# Substitutions in a helical minibinder against ribosomal protein L6

The starting design was a 64-residue minibinder that laid two helices against bacterial 50S ribosomal protein L6.

Target sequence: MSRIGKKPIQIPAGVEVKLSGDVVSVKGPLGSLSRAVEGVIVEVNSGVVKVTADEGHANGRAMWGLMRTLIDNMVTGVSTGFSKTLTISGTGYKAEAAGDGKALTLYLGYSKPVEYPLPADVTGAVEDRNLKIVLRSINKESLGDTAAKIRALRPVEPYKGKGVAYLGEKVRRKAGKAGIK

Starting binder: DDMSEEEYLEDLRESLDDALEDIKKNGRDKSWFEEQVDILMKVYADEPDQQEVLREYMEKAEKQ

This is the structural model for those sequences.
Amino acid sequence: MSRIGKKPIQIPAGVEVKLSGDVVSVKGPLGSLSRAVEGVIVEVNSGVVKVTADEGHANGRAMWGLMRTLIDNMVTGVSTGFSKTLTISGTGYKAEAAGDGKALTLYLGYSKPVEYPLPADVTGAVEDRNLKIVLRSINKESLGDTAAKIRALRPVEPYKGKGVAYLGEKVRRKAGKAGIK
Amino acid sequence: DDMSEEEYLEDLRESLDDALEDIKKNGRDKSWFEEQVDILMKVYADEPDQQEVLREYMEKAEKQ
Repeated sequence: MSRIGKKPIQIPAGVEVKLSGDVVSVKGPLGSLSRAVEGVIVEVNSGVVKVTADEGHANGRAMWGLMRTLIDNMVTGVSTGFSKTLTISGTGYKAEAAGDGKALTLYLGYSKPVEYPLPADVTGAVEDRNLKIVLRSINKESLGDTAAKIRALRPVEPYKGKGVAYLGEKVRRKAGKAGIK
Repeated sequence: DDMSEEEYLEDLRESLDDALEDIKKNGRDKSWFEEQVDILMKVYADEPDQQEVLREYMEKAEKQ
């Protein structure tokens, strides 16, 4: 029995959670999200969302913790939102953000800058002299996917430490074959 | 929050174990499981411990 699935979800002020058929809708100050649910029973009472396994469903136990986690993320997303920060290292490497936050231009050592349009639910800004990219979204899945894809454009390599990493990511370094500098 | 990082990872492993056991025991299609792991990999994109667990279970599913 999932310990995560048992945890009630507290509904913050300004957030409304509604179940209509198999769809959970969450509305808050930052926007709205909806998601189909499967294998669980969702109850909304007295400012709390409870998720329990549908014992008659084939995947009910396995879905319980997942669905609770996803619904909890939706509640947090529409109330306070999520952000992820990427760091850029390397001479000449930097990022620029469009004025509306809907696209990035990444200078990562390729022959041309990388133009990266962001998903509709993700915005981007740059900080720290264009060496930090701050991504924001109410949708934690879109945010995580976008962050991973941008990091993958030039992951930090072990020899010179150049590339894109998550803020606080531990990056292993190697000495080059040519010896000690 | 009442759960430590280690307790959270243990709960994740137990949930994934239960899912794989259900698939094996009842002959269910594992495409649903793989889809859920993919969703979780996006949600936990910058969480190395969760990523390691999720990759481990994706490999287990492929061998099953």

The binder's first helix met the target's N-terminus, where binder residues E10, D11 and E14 formed salt bridges with R3. Its second helix ran across target residues A62, M63, L66 and L70 to E141, and the following loop reached target K84 and Y166.

All structures and outcomes here came from a prediction model, so real binding may differ. Each variant was built on and compared with the best design so far, called the template. Substituted positions always belong to the binder.

## A19→L

A19, in the first helix, only grazed target A62. With leucine there, computed binding went up. L19 packed against A62, and binder D22 picked up target N59. The longer nonpolar side chain probably filled space beside the small target alanine. L19 was carried forward.

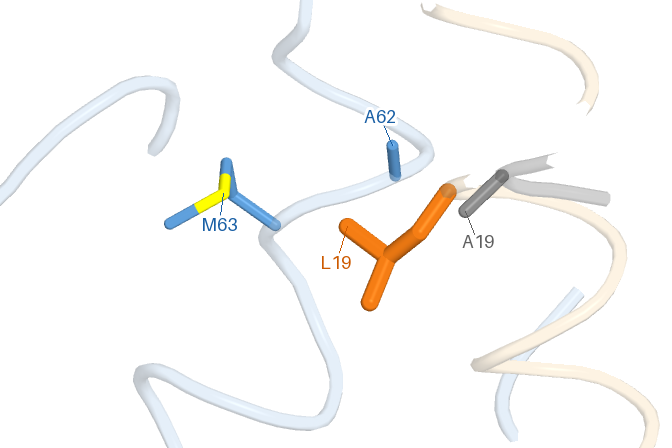
A19→L beside target A62 and M63, with the old side chain gray, the new one orange and target residues blue. Throughout, dashed lines are the polar contacts of just the one model drawn; the text goes by what most predictions agree on, which may be fewer bonds.

## Y8→S, I39→T, L40→M and K42→L

Y8, in the first helix, touched target I4 and hydrogen-bonded to K7. In the second helix, I39 packed on target L70 and E141, L40 on L66, and K42 on E141 and D145.

This variant scored far below the template. S8 had no consistent partner and T39 kept only L70, while M40 and L42 retained their predecessors' contacts. Removing a positive charge beside two acids and making position 39 more polar may both have hurt, though neither was tested alone.

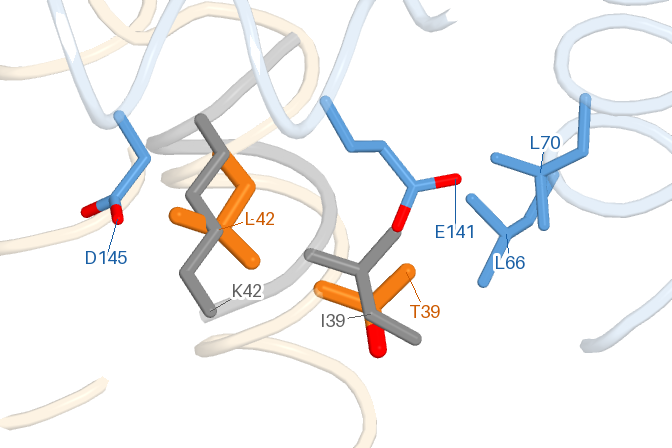
K42→L and I39→T with target L66, L70, E141 and D145.

## L19→E, Q36→M, I39→V and D46→L

L19 rested on target A62, Q36 on M63 and L66, and I39 on L70 and E141. D46, in the loop after the second helix, lay against target Y166 and formed a salt bridge with K84.

The result was a large predicted loss. L46 reached target L143 and still touched K84, but without the salt bridge. V39 lost E141, M36 traded M63 for A62, and E19 put a charge against A62. The missing ion pair and the misplaced charge are both plausible causes.

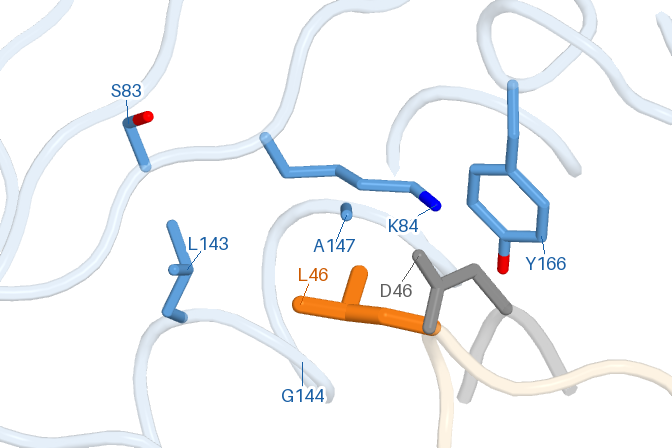
D46→L among target K84, L143, G144 and Y166.

## D1→E, E10→N, D11→S and L40→V

D1 only brushed target K7, whereas E10 and D11 formed salt bridges with R3. D11 also hydrogen-bonded to target S2 and the R3 backbone, and L40 packed on L66.

Computed binding fell sharply, and the model could not place the binder with confidence, so there were no reliable new contacts to read. Neutralizing both acids beside R3 may have loosened that end, but shortening L40 could have mattered too.

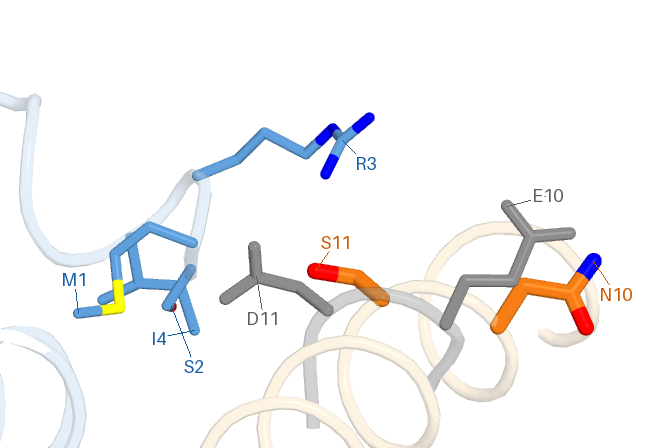
D11→S and E10→N near target M1, S2, R3 and I4.

## Y8→R, S15→I, R28→M and V43→I

Y8 contacted target I4 and K7, while S15, further along the first helix, barely reached S2 and A62. R28, in the loop between the first two helices, formed a salt bridge with target E38. V43, in the second helix, packed on K140.

Together, these substitutions were predicted to boost binding. I15 packed against target I4, G65 and L66, and I43 covered E141 as well as K140. R8 had no lasting contact, and M28 only skimmed N59. Binder E14 took over D11's hydrogen bonds to S2 and the R3 backbone.

Added nonpolar packing plausibly outweighed the lost polar contacts, although no single substitution can take the credit. All four entered the template.

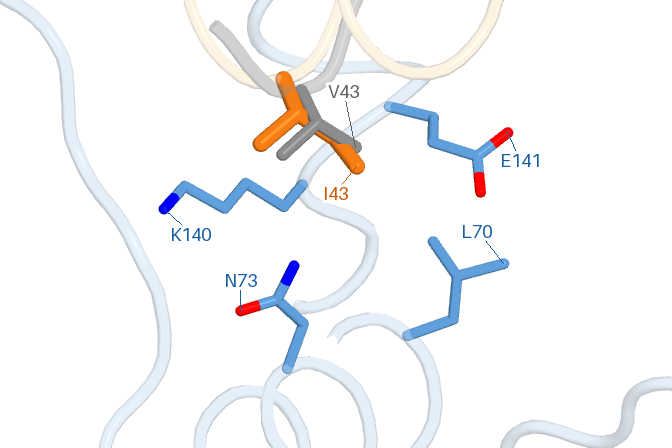
V43→I with target L70, N73, K140 and E141.

## W32→N

W32, in the second helix, lay against target M63. Asparagine there scored about the same as the template. N32 made only glancing contact with target E38 and N59, and binder N26 lost its hydrogen bond to the A58 backbone. Despite its size, the tryptophan apparently contributed little. The template kept W32.

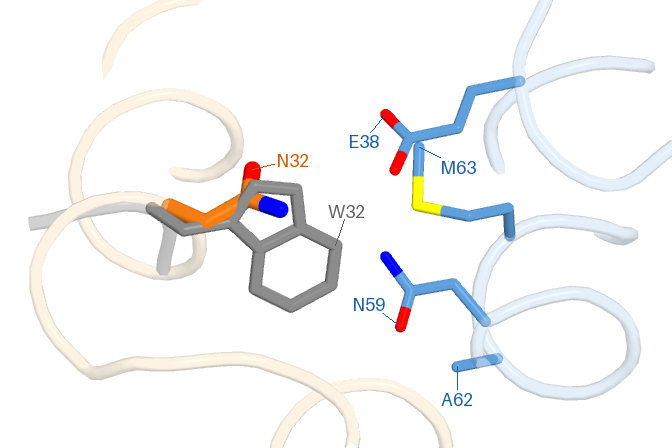
W32→N near target E38, N59, A62 and M63.

## L19→Y

L19 packed on target A62. By the model, the tyrosine variant was much less likely to bind. Y19 still touched A62, but further along the helix D11 lost its salt bridge with target R3, and the S2 hydrogen bond passed from E14 back to D11. A site that accepted leucine may have been too tight for a rigid ring, shifting the helix.

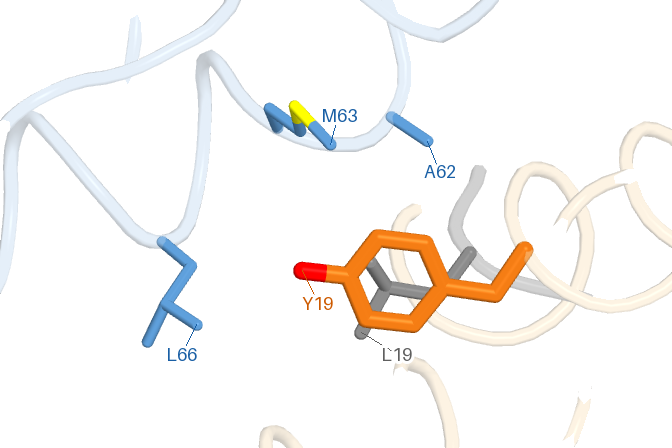
L19→Y beside target A62, M63 and L66.

## E14→T, D18→S, I39→Y and I43→V

E14 gripped target S2, R3 and I4, and D18, a helical turn later, formed a salt bridge with R61. I39 packed on target E141, and I43 on K140 and E141.

Computed binding went down steeply. T14 touched only M1, S18 gave up the salt bridge, and V43 kept only K140. Y39 reached R35, L70 and E141, but binder I15 came away from I4 and L66, and D11 lost its bridge to R3. The tyrosine's wider reach apparently did not make up for a loosened first helix.

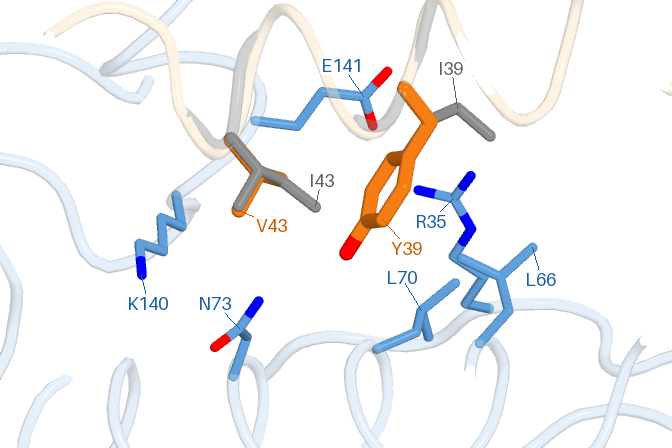
I39→Y and I43→V with target R35, L70, K140 and E141.

## D11→M, D18→T, D22→E and K42→G

D11 and D18 paired with target R3 and R61, respectively. D22 sat against target N59 and A62, and K42 against E141 and D145.

This set was predicted to diminish binding. M11 kept a contact with I4 and T18 hydrogen-bonded to the A62 backbone, but both salt bridges were gone. E22 touched only A62, and G42 hardly reached E141. Lost charge pairing is a likely explanation, and glycine may also have destabilized the second helix.

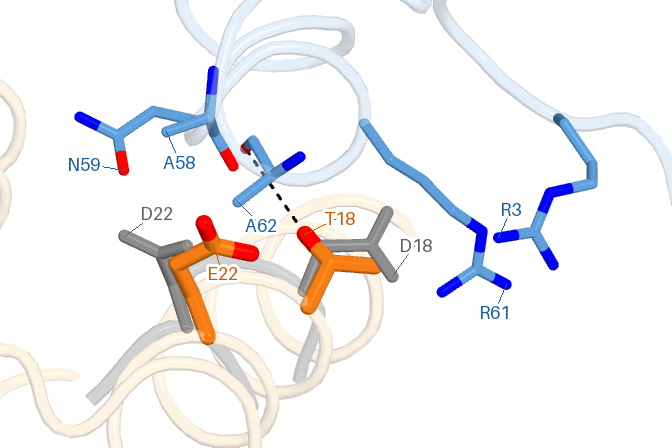
D22→E and D18→T near target N59, R61 and A62.

## L40→Q

L40 packed on target L66, and replacing it with glutamine gave a large predicted loss. Q40 still touched L66, while binder E14 and N26 lost hydrogen bonds to the target. An amide is poorly suited to burial against a leucine, so the contact probably persisted in a less favorable form.

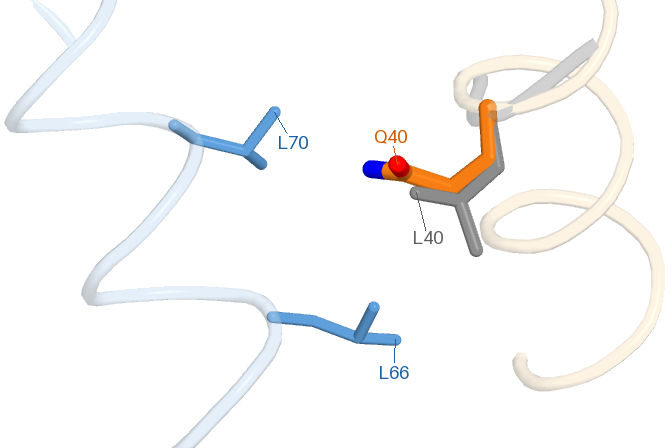
L40→Q facing target L66 and L70.

## D18→E, N26→D, L40→F and R55→D

D18 paired with target R61, N26 hydrogen-bonded to the A58 backbone, and L40 lay on L66. R55, in the third helix, had no regular target partner.

The variant scored below the template. E18 preserved the salt bridge, F40 stayed on L66, and D55 remained off the interface. D26 lost the hydrogen bond, and binder D11 and E14 let go of target R3 and S2, respectively. Unlike asparagine, aspartate normally cannot donate a side-chain hydrogen bond, which may explain part of the drop.

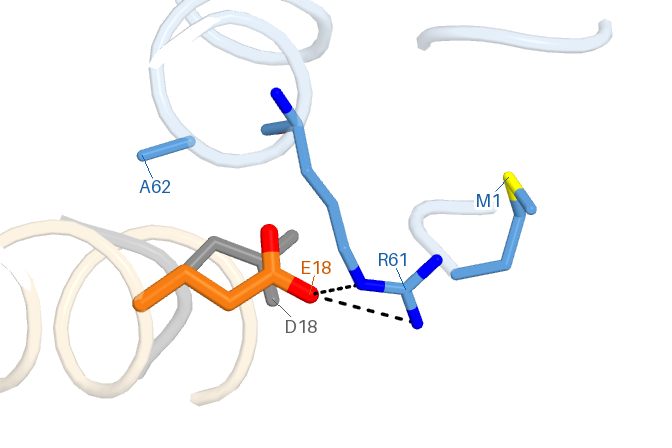
D18→E with target M1, R61 and A62.

## D22→A

D22, late in the first helix, packed on target N59 and A62. Alanine there made the design more likely to bind, by the model. A22 scarcely touched either residue, and binder L19 also eased off A62, so the contacts did not explain the gain. Removing a carboxylate with no charged partner may have helped, as may alanine's preference for helices. A22 joined the template.

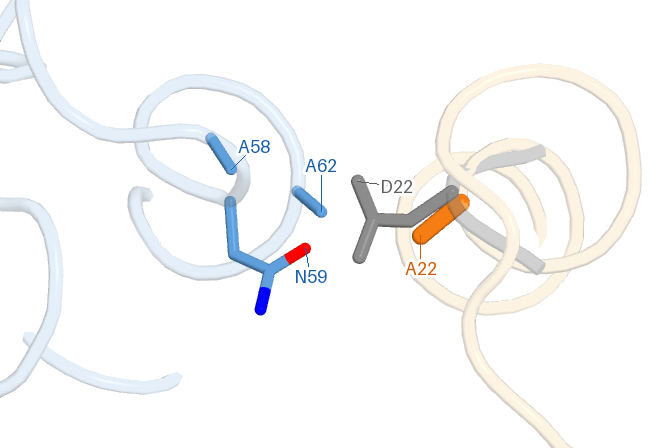
D22→A next to target A58, N59 and A62.

## D11→Y, E14→D, L19→I and Y44→M

D11 now formed salt bridges with target R3 and K7, and E14 hydrogen-bonded to S2 and the backbone of R3 and I4. L19 lightly touched target A62 and M63, and Y44, in the second helix, grazed T69.

Computed binding dropped a long way. Y11 hydrogen-bonded to T69 and the G65 backbone, but the salt bridges disappeared and D14 barely reached M1. I19 only skimmed A62, M44 had no stable contact, and binder I15 lost I4. A weaker hold on the target's N-terminus probably contributed.

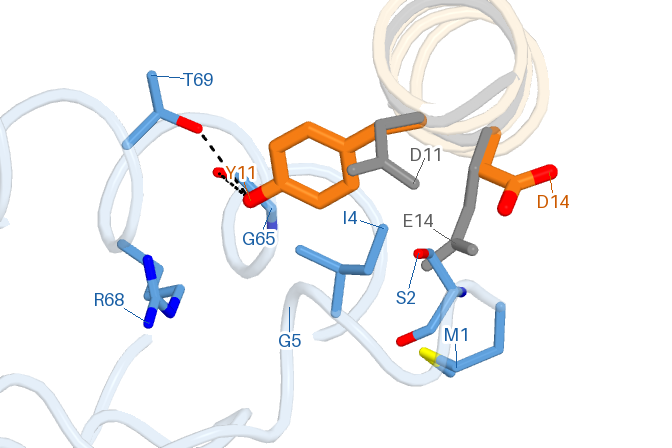
D11→Y and E14→D with target M1, S2, I4, G65 and T69.

## E14→T

E14 packed along target S2, R3 and I4 and hydrogen-bonded to each. Threonine, this time on its own, left computed binding essentially unchanged. T14 merely packed on S2, while binder D11 lost its salt bridges and I15 lost I4.

The contacts did not account for this tolerance, which cautions against blaming the earlier losses on those interactions alone. The template retained E14.

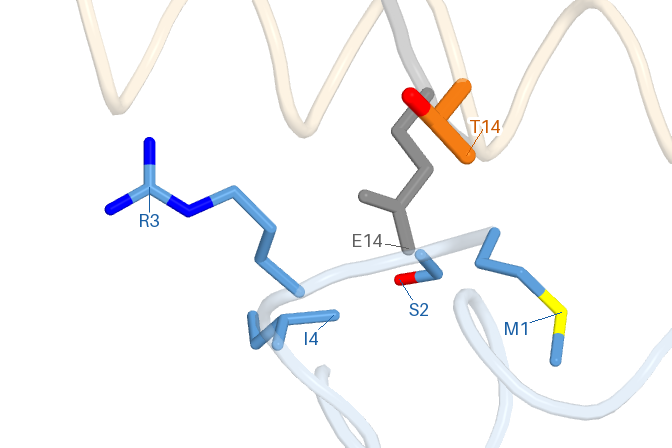
E14→T beside target M1, S2, R3 and I4.

## L40→R

L40 again started against target L66, and the arginine variant scored below the template. R40 packed on L66 and L70 and hydrogen-bonded to the L66 backbone, while binder I15 lost I4 and A45 lost G144. Arginine's long aliphatic stem may partly mimic leucine, which would fit a smaller predicted loss than with glutamine, but its charge probably suited this nonpolar patch poorly.

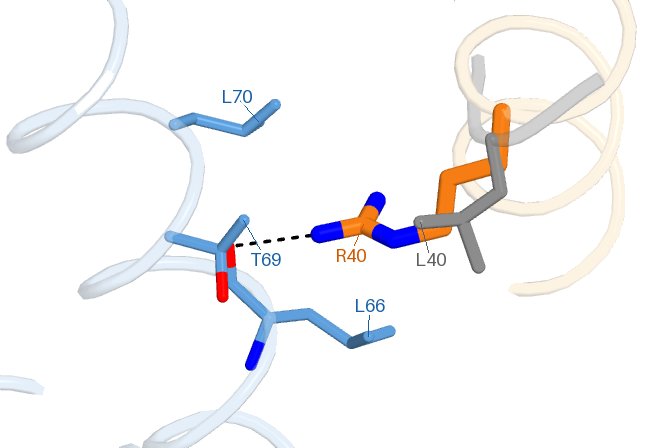
L40→R against target L66, T69 and L70.

## What the predictions favor on this target

The best design was the template completed by D22→A, which also carried Y8→R, S15→I, A19→L, R28→M and V43→I. It scored far above the start, with a confidently modelled interface.

Final binder: DDMSEEERLEDLREILDDLLEAIKKNGMDKSWFEEQVDILMKIYADEPDQQEVLREYMEKAEKQ

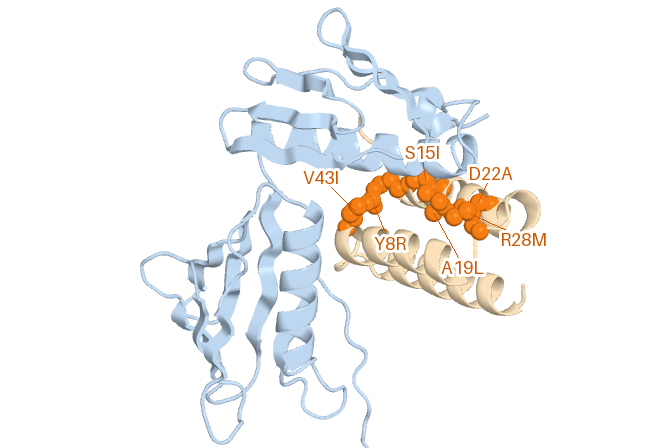
The final complex, with the target pale blue, the binder pale orange and side chains that differ from the start as orange spheres.

The predictions favored a center of medium-sized aliphatic side chains: binder I15 against target I4, G65 and L66, L40 on L66, and I39 and I43 spanning L70, K140 and E141. Leucine suited position 19, near target A62, and a small neutral residue suited position 22.

Around that center, the best design matched the target's charges, with binder D11 at R3 and K7, D18 at R61, K42 at E141 and D145, and D46 at K84. These residues, like the isoleucines, were only changed in groups, so their individual worth remained uncertain. W32 and E14 each tolerated a smaller polar replacement.

The clearest things to avoid were tyrosine at position 19 and a polar or charged side chain at position 40. Every variant that replaced D11, D18, K42 or D46 also had lower computed binding, so those charges were safer left in place.